# A minibinder against a DUF6156 family protein: the helix, the loop and the strands they meet

The target is a DUF6156 family protein from the bacterium Derxia, possibly one domain of it. DUF marks a domain of unknown function. Every structure and outcome described here is computed, not measured in an experiment.

Target sequence: MTVTTDTPVLRHFVTYTGVKLPLKLLDEVPESGLSNRNTFFRGWFDAEERVVKIEKSVYGEVELRHSYDYHPNGRVAKAVIELADEQTTVMTFDEDGGLLSSETSETDED

The binder is a minibinder of 86 residues.

Starting design: NIKMTEKEILEKVKEYLKKGEPAPVTLYAKDERQKERVMIVLEKYGASVGLDPGKHGETSIEFKISPNAKIEKVEEMLKEVFKIIN

The two are predicted to dock like this:
């Protein structure tokens, strides 16, 4: 297990963009700025400021979760993407961003 | 809305890539969950076809495909996308 000495830092965001991994979280807000938002994003950042986990919260429920492991060069090596009540997709990538594997399973088929 | 088919999108992309220009694509999902499912496919291919994000709507996804993308990978991506949308 490659764990930093620090606990990942939780930050909150209004939205995201991106069609490549990791997703880019946008419009950071303090926790106090969440009180009237039905939809927002949580991001956990490691000591190198890389996002390691993302949650989309909709009406208090997590609808989408991303979890990332990184190559030493900072590119995503593994992504676990969970769509609540639907599916989990696990992807792995080489150091150049080339897809090595992608497996999707139904959430209710563990 | 008049939405382009998978074949129409692929032909448009081929035209842009022949010119050496980034190919703009807009996809339309029926709802936010379908958009999220489509986004997973795009993220799977994103580095290999050089996707560059545009403005996303609530149920729309805009991006450009690198002029250096291999058309076979673009076709593969679009087939998977349209399995979800269709």
């Amino acid at each position: 297990m490659t764990v930093t000495t620090d606990t990942p830092v939780l930050r909150h965001f209004v939205t995201y963009t991106g069609v490549k991994l990791p997703l880019k979280l946008l419009d950071e807000v303090p926790e106090s700025g969440l009180s009237n938002r039905n939809t927002f994003f949580r991001g956990w950042f490691d000591a190198e400021e890389r996002v390691v986990k993302i949650e989309k919260s909709v009406y208090g429920e997590v609808e989408l979760r991303h979890s990332y492991d990184y190559h030493p060069n900072g590119r995503v090596a593994k992504a676990v993407i969970e769509l609540a009540d639907e599916q989990t997709t696990v992807m792995t990538f080489d150091e150049d961003g080339g897809l090595l594997s992608s497996e999707t399973s139904e959430t209710d088929e563990d | 809305n008049i939405k382009m088919t998978e074949k129409e999108i692929l032909e448009k992309v081929k035209e842009y890539l022949k010119k050496g220009e980034p190919a703009p694509v807009t996809l339309y999902a029926k709802d936010e969950r379908q958009k999220e499912r489509v986004m997973i496919v795009l993220e799977k291919y994103g580095a290999s076809v050089g996707l560059d994000p545009g403005k996303h709507g609530e149920t729309s996804i805009e991006f450009k495909i690198s002029p250096n993308a291999k058309i076979e990978k673009v076709e593969e991506m679009l087939k998977e996308v349209f399995k979800i949308i269709n």

The target's site is built from strands and the loops beside them. Its middle is greasy, with Val19, Leu21, Leu23, Ile81, Leu83 and Met91. Charged residues lie around it: Lys20, Lys56, Glu63 and Glu86. The binder covers this surface mostly with its helix 2. In the starting model, binder Glu32 and Glu36 pair with target Lys56, Arg33 and Arg37 pair with target Glu86, and Met39, Ile40 and Glu43 lie over the nonpolar middle. The loop after helix 2 reaches target Gly18 and Val19.

## The loop after helix 2

The first change is D52E, in the binder's loop. Asp52 only grazes target Val19. Lengthening it by one carbon is predicted to be tolerated, with no real gain or loss, so the template stays as it was. Glu52 does form a salt bridge with target Lys20, while binder Glu43 loses its packing on Val19. A single charge pair at the edge probably adds little.

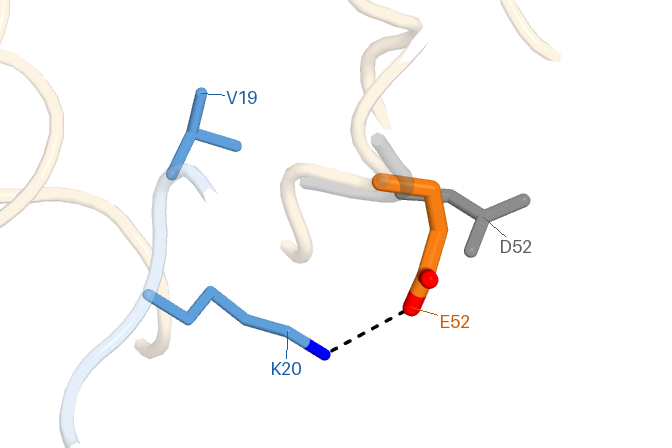
Close-up of D52E with target residues Val19 and Lys20; the old side chain is gray, the new one orange and the target's residues blue. In every panel, a dashed line is a polar contact in that particular model; some don't hold up in repeat predictions, and the text doesn't count them.

Next door, P53G replaces a proline that rests against target Gly18 and Val19. The change is predicted to be advantageous, and it enters the template. Gly53 itself makes only slight contact, but the neighboring Gly54 now forms backbone hydrogen bonds with target Thr17 and Gly18. Glycine is smaller and more flexible than proline, which may let the binder's backbone settle closer here. The gain comes even though Glu43 loses contact with Val19 and Leu23.

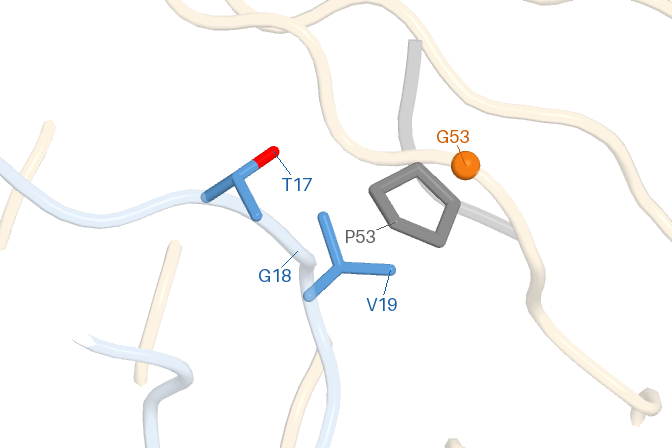
Close-up of P53G with target residues Thr17, Gly18 and Val19.

## The greasy face of helix 2

E43F turns to helix 2, where Glu43 now packs only on target Leu21. Swapping the acid for an aromatic ring is predicted to be advantageous, and the template takes it on. Phe43 packs on Val19, Lys20, Leu21, Leu23, His66 and Ile81. Around it, Arg33 regains its salt bridge with target Glu63, and Asp52 now pairs with Lys20. The likely reason is simple: a large nonpolar side chain suits a mostly nonpolar surface better than a negative charge does.

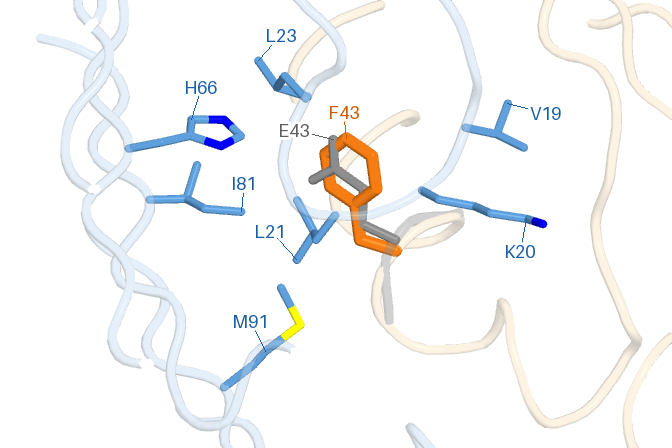
Close-up of E43F with target residues Val19, Lys20, Leu21, Leu23, His66, Ile81 and Met91.

M39W works one helical turn earlier, where Met39 packs on target Val19. Tryptophan is also nonpolar, but much bulkier. It is predicted to be strongly damaging, and the template keeps methionine. The contacts don't explain so large a drop: Trp39 still packs on Val19, and the main loss is Ile61's contact with that same residue. Perhaps the larger side chain simply fits poorly.

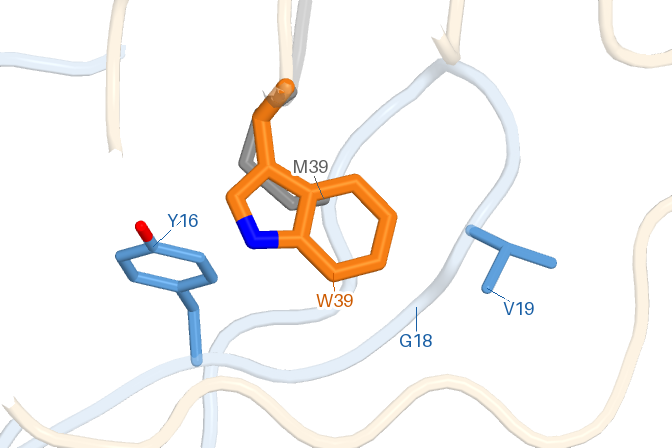
Close-up of M39W with target residues Tyr16, Gly18 and Val19.

L42F tests a ring at the position just before Phe43. Leu42 makes only glancing contact with target Val19. Phenylalanine is predicted to be tolerated, neither helping nor hurting noticeably, and is not carried forward. Phe42 packs on Val19, as does Leu51, and Phe43 reaches Met91, but Ile61 leaves Val19. The new contacts may largely replace old ones on the same small patch.

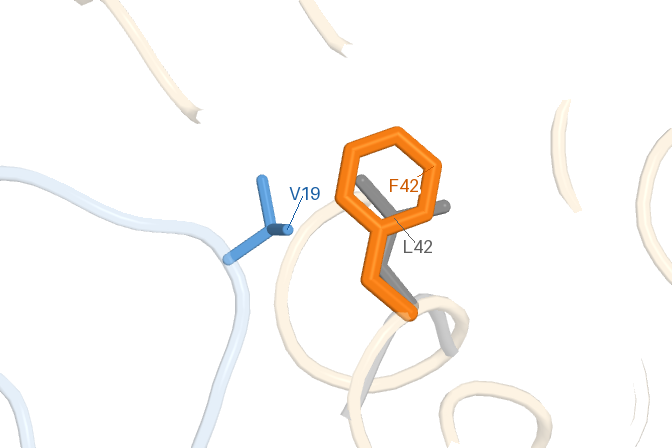
Close-up of L42F with target residue Val19.

L42Y puts a ring with a hydroxyl group at the same place, again starting from leucine's slight touch on Val19. The prediction is once more neutral, and leucine stays. Tyr42 packs on Val19, and Ile40 and Phe43 both gain contact with Met91, while Ile61 again lets go of Val19. The same trade of contacts would account for both aromatic variants.

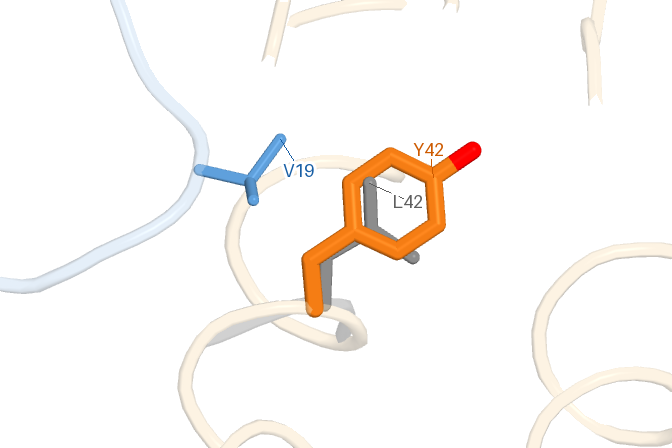
Close-up of L42Y with target residue Val19.

## The loop again, residues 51 and 52

L51D puts a negative charge in the loop where Leu51 lightly touches target Val19 and Lys20. It is predicted to be tolerated, and the template is unchanged. Asp51 stays near Lys20 without forming a salt bridge. Elsewhere, Met39 shifts from Val19 to Tyr16, and Arg33 loses a hydrogen bond to the backbone of Glu63. A residue with so little contact probably has little to lose.

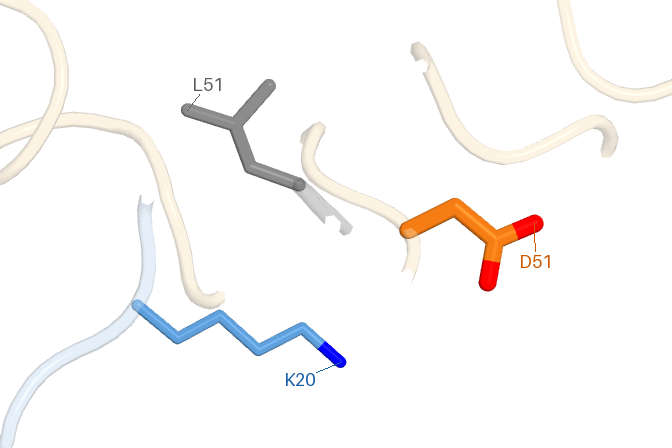
Close-up of L51D, the old binder laid onto the new pose, with target residue Lys20.

D52W returns to Asp52, which in the current template holds a salt bridge with target Lys20. Is that charge pair worth more than a large ring? The prediction shows no clear difference, and aspartate remains. Trp52 only brushes Val19, and the salt bridge is gone. The pair with Lys20 seems to count for little.

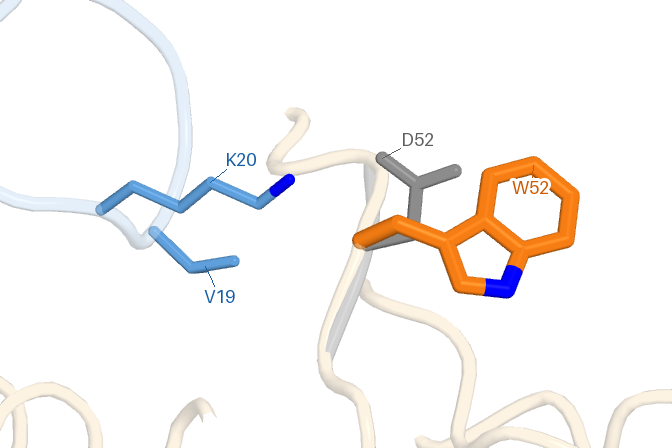
Close-up of D52W with target residues Val19 and Lys20.

D52T removes the same salt bridge using a small, uncharged side chain. It too is predicted to be tolerated, with the template left alone. Thr52 just grazes Val19. Acid, ring and small polar group all perform alike here, which suggests that this position has little influence on predicted binding.

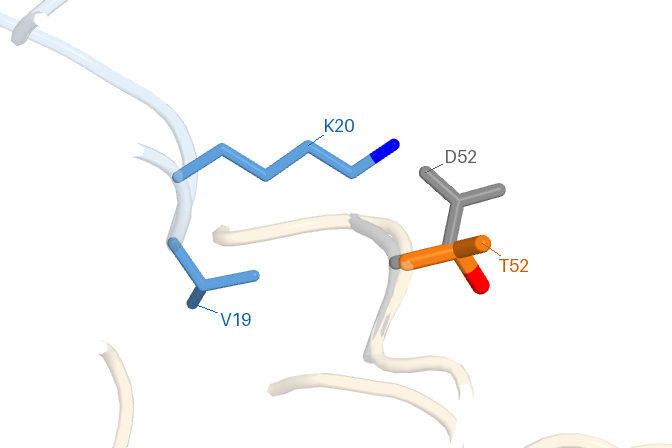
Close-up of D52T with target residues Val19 and Lys20.

## Residue 43, strand 2 and residue 39

F43R replaces the ring that packs on target Val19, Lys20, Leu21, Leu23, His66 and Ile81 with a long, positively charged side chain. This is predicted to be severely damaging, and Phe43 stays. Arg43 keeps its packing on Leu21 and hydrogen-bonds to the backbone of Val19, but the rest of the ring's contacts disappear. The salt bridges from Glu36 to Lys56 and from Asp52 to Lys20 go as well. One hydrogen bond probably can't repay the loss of so much nonpolar contact.

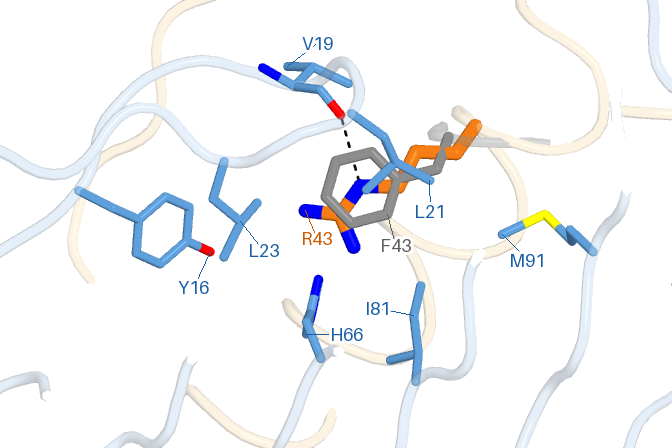
Close-up of F43R with target residues Tyr16, Val19, Leu21, Leu23, His66, Ile81 and Met91.

H56L moves to strand 2 of the binder. His56 packs on target Tyr16 and Thr17, and its side chain hydrogen-bonds to the backbone of Gly18. Leucine can keep the packing but not the hydrogen bond. The change is predicted to be tolerated, at about the template's level, and histidine is retained. Leu56 still packs on Tyr16 and Thr17, though Gly54's backbone bond with Gly18 is also lost. The preserved packing, with new contacts from Leu42 and Phe43, may offset those losses.

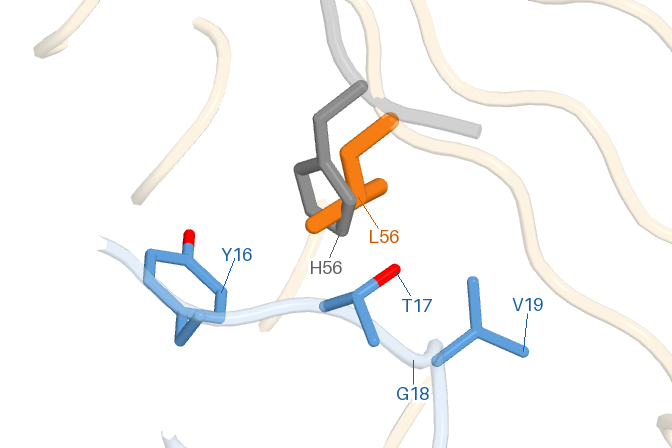
Close-up of H56L with target residues Tyr16, Thr17, Gly18 and Val19.

M39V shortens the side chain that packs on target Val19. It is predicted to be damaging, though less so than tryptophan at this position, and methionine stays. Val39 has no steady contact with the target, and Asp52 loses its salt bridge with Lys20. Valine is probably too short to reach Val19 as methionine does.

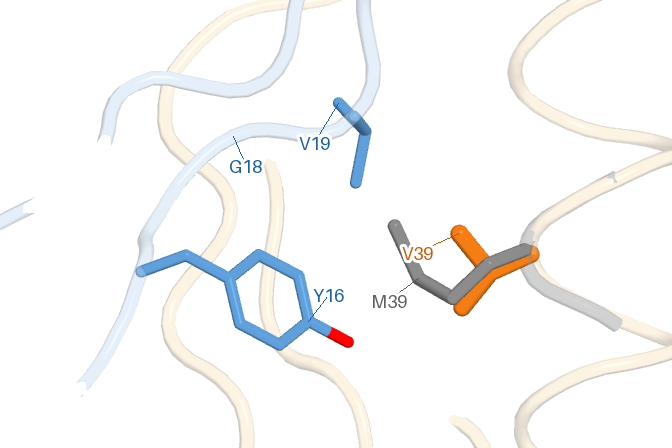
Close-up of M39V with target residues Tyr16, Gly18 and Val19.

## Helix 3 and the rest of helix 2

K73I swaps a charged residue for a greasy one on helix 3, where Lys73 has no steady contact with the target. The prediction barely moves, so lysine stays. Ile73 doesn't meet the target either, which fits the neutral result.

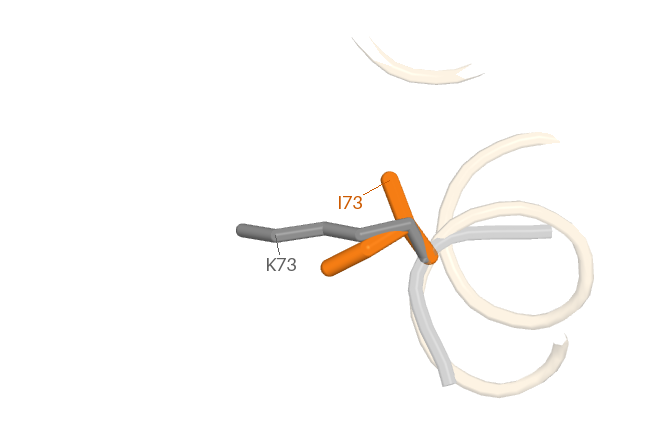
Close-up of K73I, with no target residue near enough to be drawn.

K44G strips away a side chain on helix 2 that packs on target Leu99 and Ser102. Even so, it is predicted to be tolerated, and the template keeps Lys44. Gly44 only skims Met91 and Leu99. The packing lost here seems to matter little to the prediction.

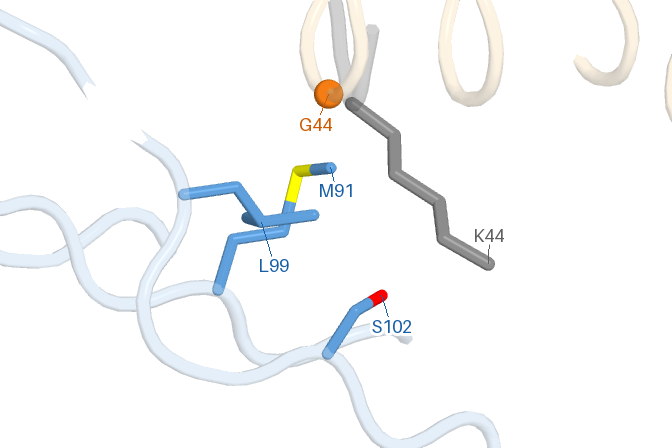
Close-up of K44G with target residues Met91, Leu99 and Ser102.

E32T removes the acid that forms a salt bridge with target Lys56. The outcome is again predicted to be neutral, and Glu32 stays. Thr32 lightly touches Lys56 and Glu63. Arg33 loses its polar contacts with Glu63, and Glu36 gives up Lys56 for a hydrogen bond to Tyr16 and packing on Leu64. These new contacts may make up for the lost charge pairs.

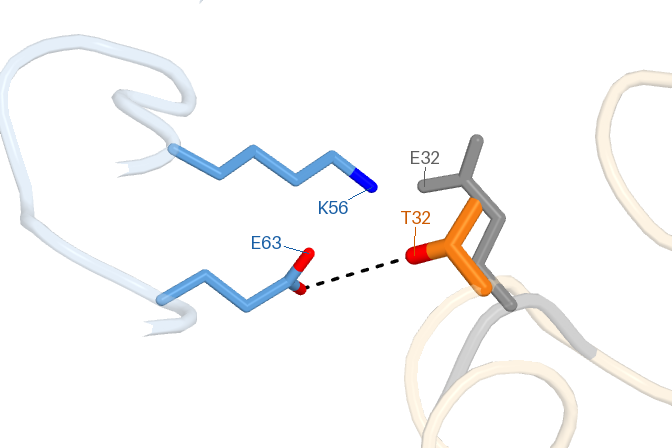
Close-up of E32T with target residues Lys56 and Glu63.

F82Y adds a hydroxyl group on helix 3, at a phenylalanine with no steady target contact. It is predicted to be tolerated and is not adopted. Tyr82 doesn't touch the target either, so a small effect is unsurprising.

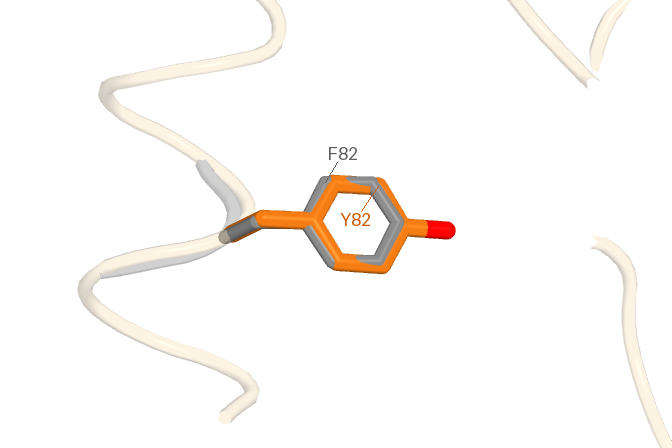
Close-up of F82Y, with no target residue near enough to be drawn.

F43K tries the other common positive charge in place of the ring and its broad nonpolar contacts. It is predicted to be severely damaging, and the template keeps phenylalanine. Lys43 packs only on Leu21 and His66, Ile40 lets go of Leu83, and the salt bridges of Glu36 and Asp52 disappear. As with arginine, a charged side chain probably makes a poor substitute on this greasy surface.

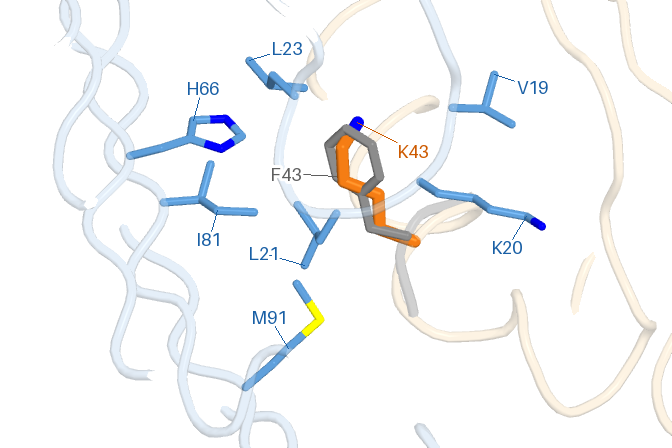
Close-up of F43K with target residues Val19, Lys20, Leu21, Leu23, His66, Ile81 and Met91.

## The final design

The best design carries P53G/E43F and is predicted to bind far better than the start.

Final design: NIKMTEKEILEKVKEYLKKGEPAPVTLYAKDERQKERVMIVLFKYGASVGLDGGKHGETSIEFKISPNAKIEKVEEMLKEVFKIIN

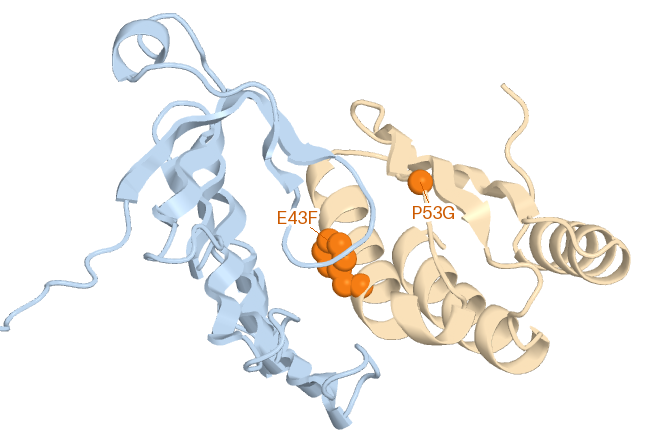
The whole final complex, with the target pale blue, the binder pale orange and the side chains that differ from the start shown as orange spheres.

## What this target wants from a binder

The predictions favor a helix that lays a large nonpolar side chain over Val19, Leu21, Leu23 and Ile81. Position 43 matters most: phenylalanine does well there, while glutamate, arginine and lysine all fare worse. Other large nonpolar residues remain untested. Position 39 favors methionine, since both a bulkier and a shorter nonpolar side chain are predicted to weaken binding.

In the loop, glycine is favored over proline at position 53, perhaps because it helps the backbone meet Thr17 and Gly18. Positions 42, 51, 52 and 56 accept the changes tried, as do 32 and 44, so contacts there appear less decisive one at a time. What to avoid is a charge at position 43, a resized side chain at 39, and relying on salt bridges at the rim to make up for a poorly filled middle.